Student: How does a nanobody grip a site made of loops, where a few greasy side chains lie among glycines, acids and exposed backbone groups?

Tutor: It has to cover the greasy parts while giving any polar group it buries a hydrogen-bond partner. Structures and binding effects here are all model predictions, and experiments might disagree.

Student: The target is a bacterial low-complexity protein: MSQNCPGCNLQGVDLGEASLMRANLAGANLSNAKLTRANLKWANLKGANLTGADLSGANLAGADLAGANLERANLTGANLEQTNLRGATIDGAIGLDLEKAIR

The starting nanobody is: QVQLQESGGGVVGPGGSLRLACAFSGRTSSLELLAWFRQTPGEERDFVAAIYVSRNFTSYGDFVEGRFTITRDNAKNTVNLQMNFLKPEDTADYYCAASTSTTSIRKYDYWGQGTQVTVSS

Numbering runs sequentially along each chain, and every swap is in the binder. Arg55 in CDR2 hydrogen-bonds to the backbone of target Asn9 and Gln11 and rests on Val13. Arg106 in CDR3 forms a salt bridge with target Glu17, near the like-charged Arg37. What's the likely effect of Arg55Glu with Arg106His?

Tutor: Likely a loss in binding, so the start remains the incumbent, our best design so far. No reliable pose emerges. Removing both arginines may cost their polar contacts without supplying replacements.

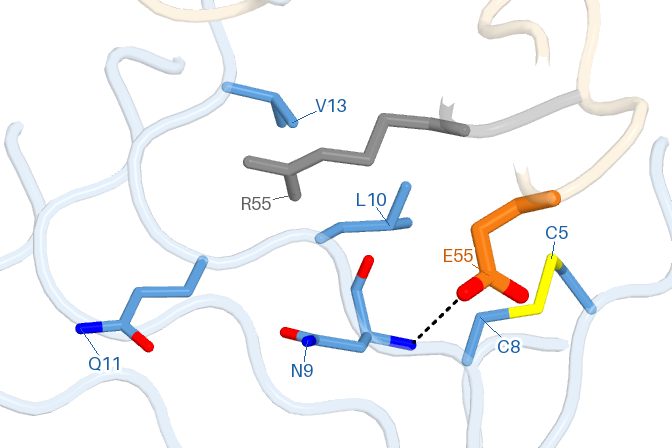
Arg55Glu near target Asn9, Gln11 and Val13, with the old side chain gray, the new one orange and target residues blue. In every panel, a dashed line is a polar contact in that particular model; the description keeps to bonds found in a majority of the models.

Student: Ile105 in CDR3 lies against target Asp14 and Gly16, bonding to Asp14 through its backbone. Would Ile105Arg with Arg55Gln improve on the incumbent?

Tutor: No, a predicted setback, with no trustworthy placement. Glutamine may not reach arginine's partners, or position 105 may dislike charge.

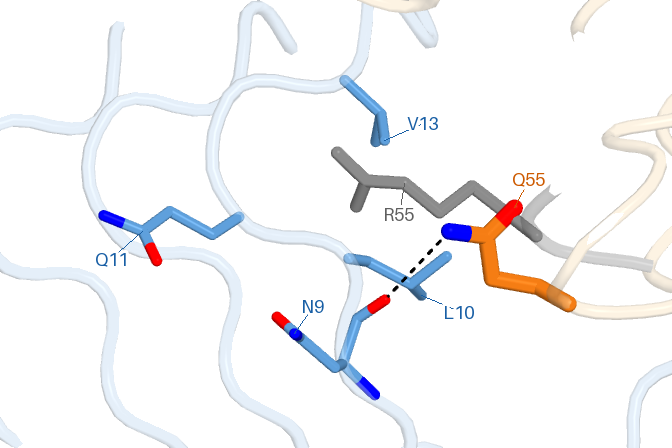
Arg55Gln beside target Asn9, Gln11 and Val13.

Student: Binder Glu32 in CDR1 has no steady contact, and Thr103 in CDR3 grazes target Gly12, Asp14 and Lys34. Are Glu32Gln, Arg55Phe, Thr103Asp and Arg106His together harmful or helpful?

Tutor: Very harmful, the model suggests, and the pose is uncertain. Both arginines go again, and an acid near target Asp14 could add repulsion.

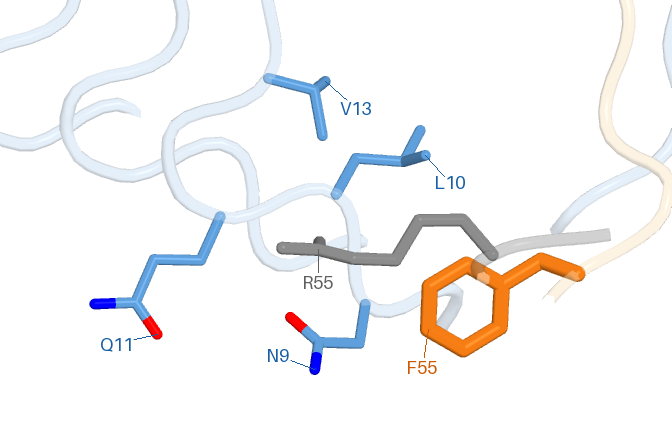
Arg55Phe overlaid on the earlier pose, near target Asn9, Gln11 and Val13.

Student: In CDR2, Tyr52 covers target Val13, Asp14 and Leu15 and bonds to Asp14's backbone. Phe57 sits against target Gln3, Cys5, Leu10 and Leu15. Say what Tyr52Phe with Phe57Asn does to the interaction.

Tutor: It loosens the predicted interaction greatly, leaving no dependable pose. Small, polar asparagine seems a poor cover for leucines, though the missing tyrosine hydroxyl could also matter.

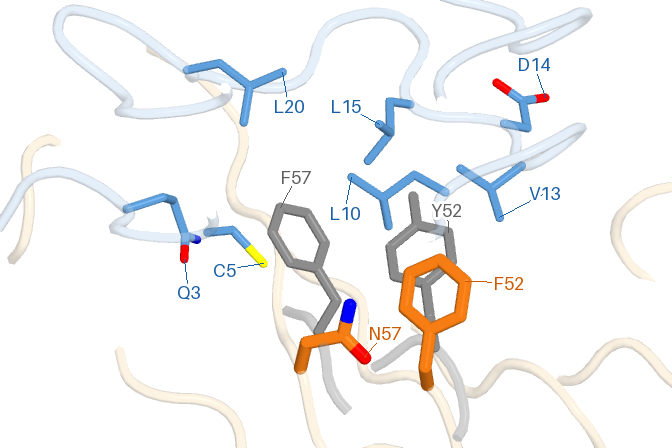
Phe57Asn and Tyr52Phe overlaid on the earlier pose, among target Leu10, Val13, Asp14 and Leu15.

Student: At positions we've already met, does Phe57Ile with Ile105Tyr lose or gain affinity?

Tutor: It loses a great deal of predicted affinity, and its placement is unclear. Isoleucine is greasy but may not substitute for a flat ring, while tyrosine could crowd position 105.

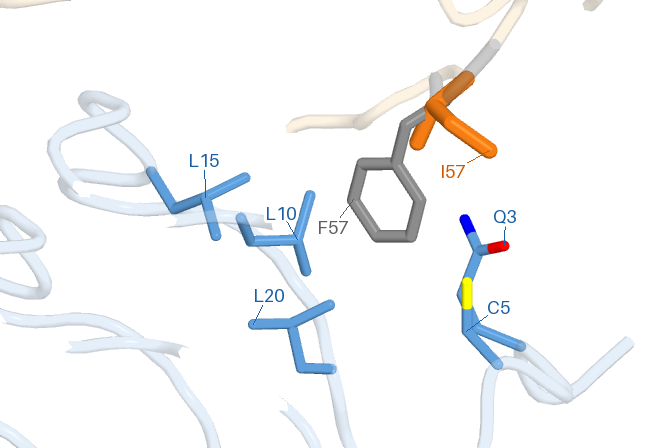
Phe57Ile overlaid on the earlier pose, near target Cys5, Leu10 and Leu15.

Student: In CDR2, Thr58's backbone bonds to target Gln3, and Ser59 brushes Leu15 and Ala18. Ser104 in CDR3 skims target Asp14 and Lys34. Are Thr58Val, Ser59Arg, Thr103Ala and Ser104Leu predicted to strengthen or weaken binding?

Tutor: Predicted to weaken it sharply, with no convincing pose. Both serines give way to bulkier residues that may not fit, but no single swap can be blamed.

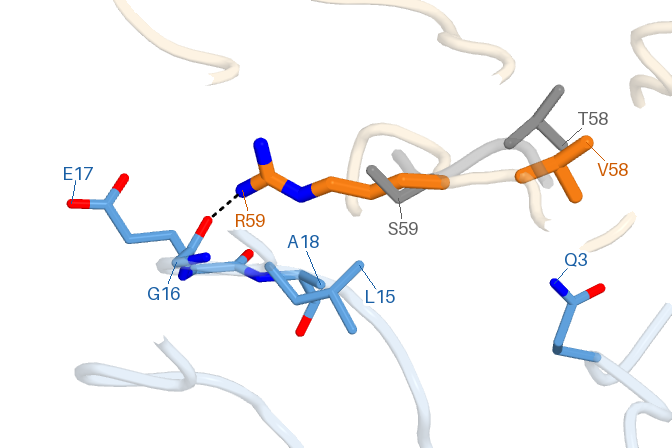
Ser59Arg and Thr58Val near target Gln3, Leu15 and Ala18.

Student: What's the likely effect of Arg55Glu, Thr58Ala, Ser59Pro and Arg106His?

Tutor: Likely a large gain in binding, and this becomes the incumbent. The pose shifts. Glu55 meets target Cys8 and bonds to Asn9's backbone, Ala58 keeps the Gln3 bond, Pro59 rests on Leu15, and His106 bonds to Gly16's backbone. Binder Thr103 and Ile105 pair backbone to backbone with target Asp14, and Ser104 leans on it, while Tyr52 leaves Val13 and Asp14.

The same two arginine swaps fare worse alone, so the difference lies in adding Ala58 and Pro59. Proline may stiffen CDR2 in a shape suited to this pose.

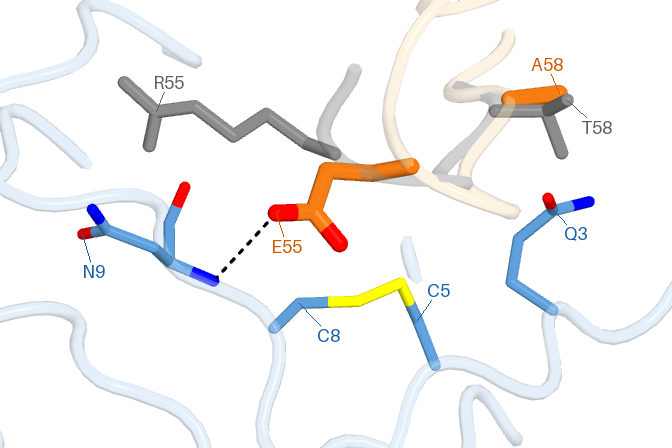
Arg55Glu and Thr58Ala near target Gln3, Cys8 and Asn9, with the old binder overlaid on the new pose.

Student: Tyr52 now touches target Leu10, and Ile105 touches Leu15. Would Tyr52Ala, Ser104Arg and Ile105Leu improve on the incumbent?

Tutor: No, a major predicted setback. Ala52 has no steady contact, Arg104's backbone bonds to target Gln11, and Leu105 only grazes Gln11 and Asn32. The binder moves, bringing its Leu33, Phe37 and Phe47 onto the target but losing the bonds to Gln3 and Asn9 and Phe57's hold on Leu15. Removing the ring at 52 may help unseat it.

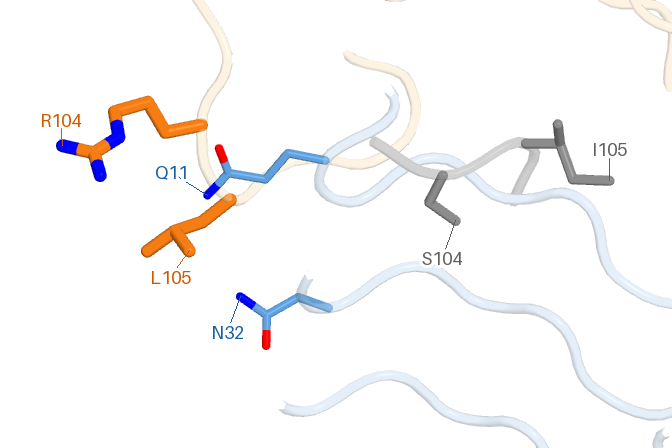
Ile105Leu and Ser104Arg near target Gln11 and Asn32, with the old binder overlaid on the new pose.

Student: Asn56 in CDR2 bonds to the backbone of target Asn4. Are Tyr52Phe, Asn56Gly and Thr103Gln harmful or helpful?

Tutor: Helpful, by prediction, and all three carry forward. Phe52 reaches target Val13 and Leu15 as well as Leu10, Gly56 has no steady partner, and Gln103 keeps the Asp14 backbone pairing. With tyrosine's hydrogen bond already gone in this pose, a plain ring may settle better among greasy residues, though that swap isn't isolated.

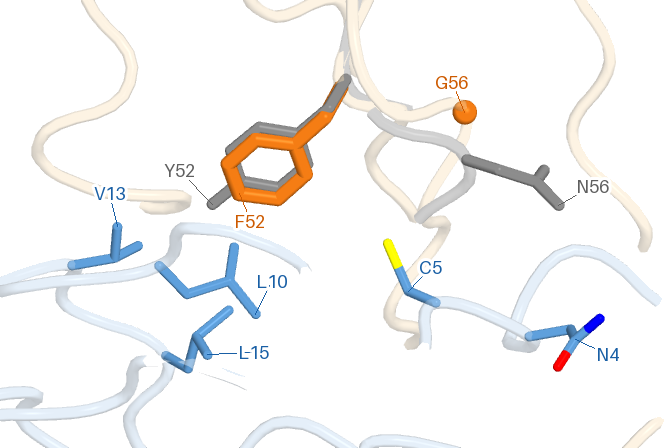
Tyr52Phe and Asn56Gly near target Asn4, Leu10, Val13 and Leu15.

Student: Phe57 now spans target Gln3, Cys5, Leu10, Leu15, Leu20 and Leu25. Say what Phe57Leu, Pro59Gln, Gln103Ser and Ser104Glu do to the interaction.

Tutor: They loosen it severely in the model, and no firm pose remains. Leucine may underfill that hydrophobic patch, proline's stiffness goes, and Glu104 could repel target Asp14.

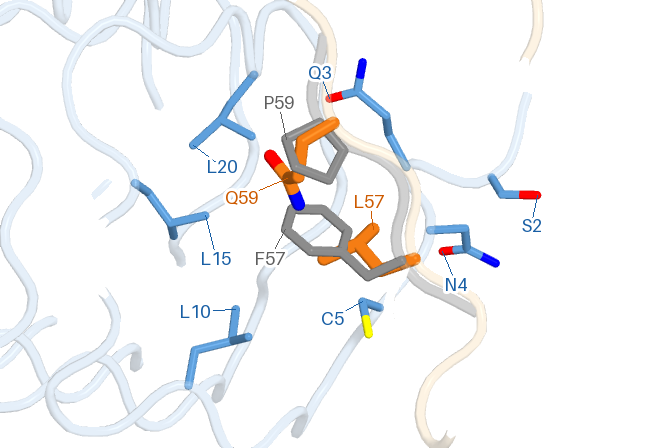
Phe57Leu and Pro59Gln overlaid on the earlier pose, near target Cys5, Leu10, Leu15 and Leu20.

Student: Ala58 now just brushes target Gln3, and Thr102 in CDR3 brushes Val13. Does the design with Gly56Arg, Ala58His, Thr102Glu and Ser104Asn lose or gain affinity?

Tutor: It loses predicted affinity. Arg56 grazes target Asn4 and Cys5, His58's backbone bonds to Gln3, and Glu102 and Asn104 keep their predecessors' contacts. Phe57 loses target Leu25, so larger neighbours may be nudging the ring outward.

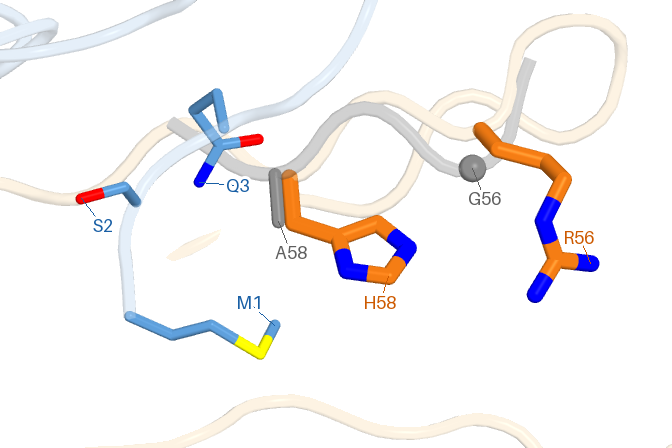
Ala58His and Gly56Arg beside target Met1, Ser2 and Gln3.

Student: Are Gly56Ser, Phe57Trp, Ala58Asn and Ile105His predicted to strengthen or weaken binding?

Tutor: Predicted to weaken it greatly, without a credible pose. Tryptophan may be too large for phenylalanine's place, and histidine may suit target Leu15 less than isoleucine does.

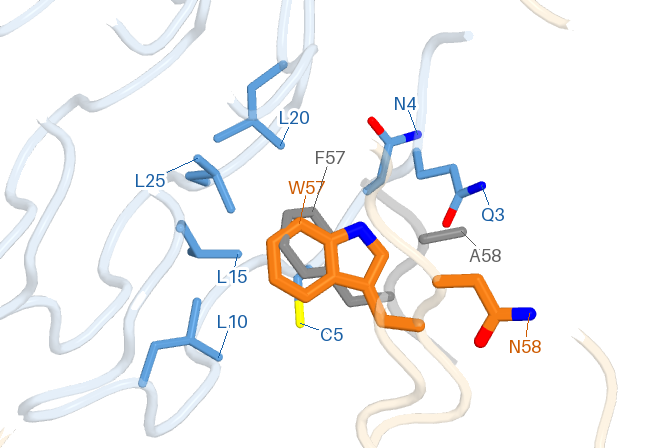
Phe57Trp and Ala58Asn near target Gln3, Cys5, Leu10 and Leu15.

Student: What's the likely effect of Phe57Tyr with Ala58Ile?

Tutor: Likely a large loss in binding. Tyr57 keeps most of the ring's contacts but misses target Leu15, while Ile58 touches Ser2 and pairs with its backbone. Burying a hydroxyl among leucines could be costly, though isoleucine's bulk may contribute.

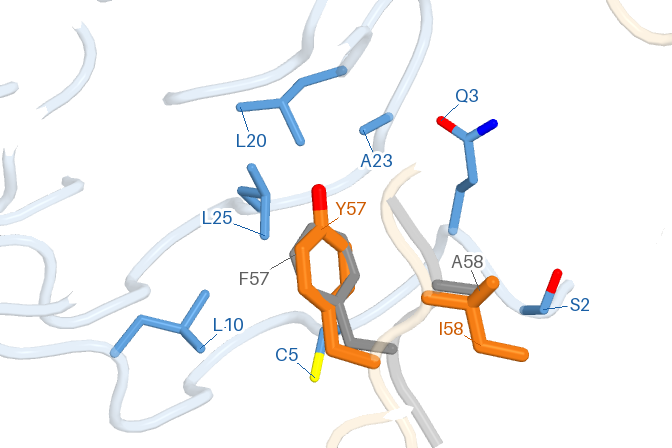
Phe57Tyr and Ala58Ile near target Ser2, Leu10, Leu20 and Leu25.

Student: His106 bonds to the backbone of target Gly16. Would Ala58Thr, Thr102Lys and His106Arg improve on the incumbent?

Tutor: No, it's a lateral change in the predictions, so the incumbent stays. Arg106 keeps that bond, Lys102 bonds to target Asn9's backbone, and Thr58 grazes Ser2 and Gln3, while Ser104 comes off Asp14. Threonine seems tolerable at 58, hinting that Pro59 matters more than Ala58 in the earlier gain.

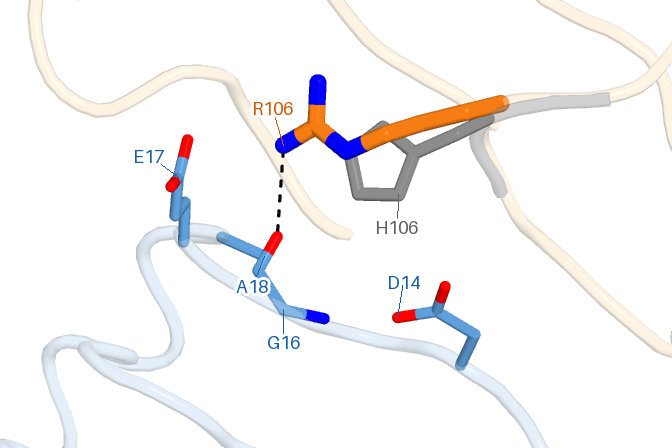
His106Arg near target Asp14, Gly16 and Glu17.

Student: Gly56 has no steady partner, and Thr102 only skims target Val13. Is Gly56Pro with Thr102Pro harmful or helpful?

Tutor: Helpful, the model says, and both join the incumbent. Pro56 nestles against target Cys5 and Cys8, Pro102 still skims Val13, and Pro59 loses its Leu15 contact. The new packing or stiffer loops could explain the gain.

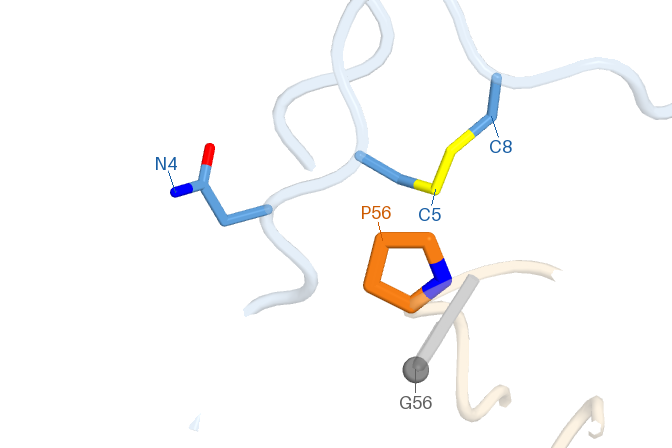
Gly56Pro beside target Asn4, Cys5 and Cys8.

Student: Gln103 pairs with the backbone of target Asp14. Say what Gln103Tyr with His106Arg does to the interaction.

Tutor: It loosens the predicted interaction. Both positions keep their bonds, to target Asp14 and Gly16, so the contacts don't explain the loss.

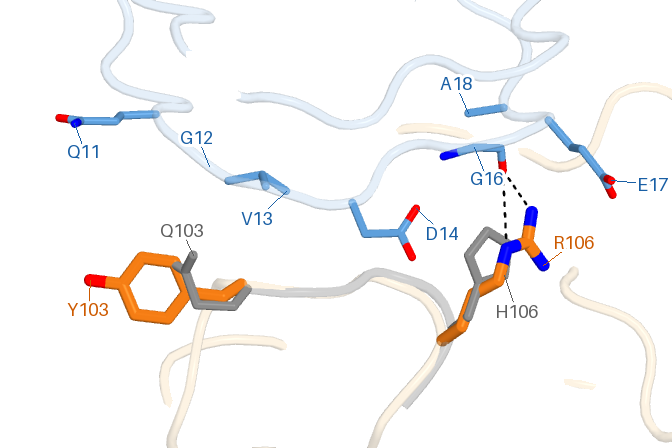
Gln103Tyr and His106Arg near target Asp14, Gly16 and Glu17.

Student: Glu55 touches target Cys8 and Asn9, bonding to the latter's backbone, and Pro56 rests on the cysteines. Does Glu55Leu with Pro56Asn lose or gain affinity?

Tutor: Neither gain nor loss is predicted, and the incumbent stands. Leu55 meets target Leu10, Asn56 bonds to Asn4's backbone, and Ser104 gains a hydrogen bond to Asp14. The new contacts may simply offset the old.

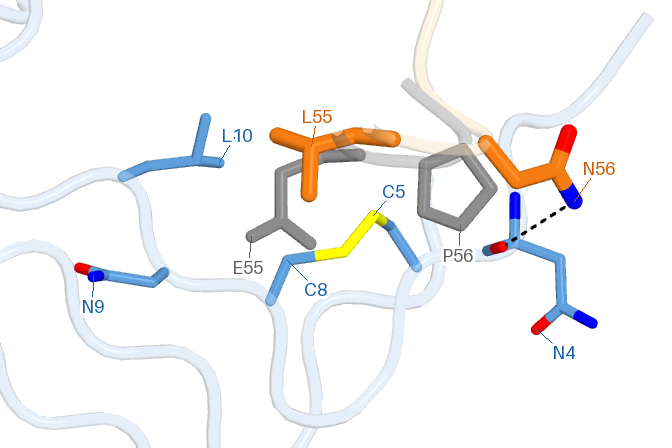
Glu55Leu and Pro56Asn near target Asn4, Cys8, Asn9 and Leu10.

Student: Which design is best overall?

Tutor: The one carrying Tyr52Phe, Arg55Glu, Asn56Pro, Thr58Ala, Ser59Pro, Thr102Pro, Thr103Gln and Arg106His. It is predicted to bind far better than the start, with a confidently modelled interface: QVQLQESGGGVVGPGGSLRLACAFSGRTSSLELLAWFRQTPGEERDFVAAIFVSEPFAPYGDFVEGRFTITRDNAKNTVNLQMNFLKPEDTADYYCAASTSPQSIHKYDYWGQGTQVTVSS

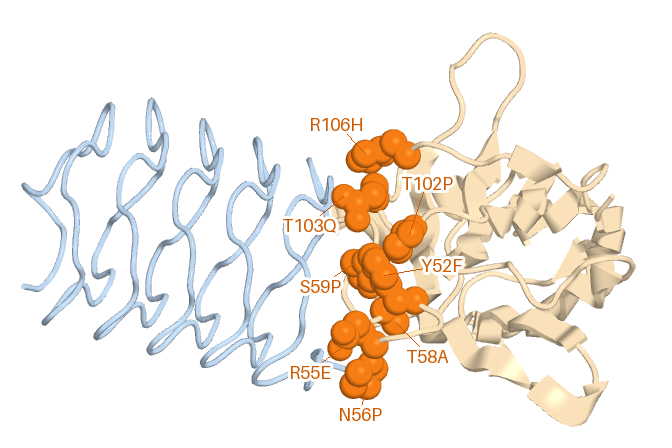
The final complex, with the target pale blue, the binder pale orange and side chains differing from the start as orange spheres.

Student: So what does this target want from a binder?

Tutor: The predictions favor two plain aromatic rings: Phe57 on the target's Cys5 and leucine cluster, and Phe52 over Leu10, Val13 and Leu15. Around them they favor compact residues, with prolines at 56 and 59 and alanine or threonine at 58, by target Gln3. Position 55 seems to accept glutamate or leucine, given suitable neighbours.

Polar recognition leans on the target's backbone. Binder Gln103 and Ile105 pair with Asp14, His106 bonds to Gly16, and framework Tyr60 pairs with Ser19, while framework Asp62 bonds to target Asn39. The starting salt bridge appears dispensable.

Avoid replacing Phe57 or Ile105, removing the ring at 52, or enlarging Ser104. Every design that does so has weaker predicted binding, although each carries other swaps too. And judge swaps in context, since a pair that hurts alone can belong to a much better predicted design.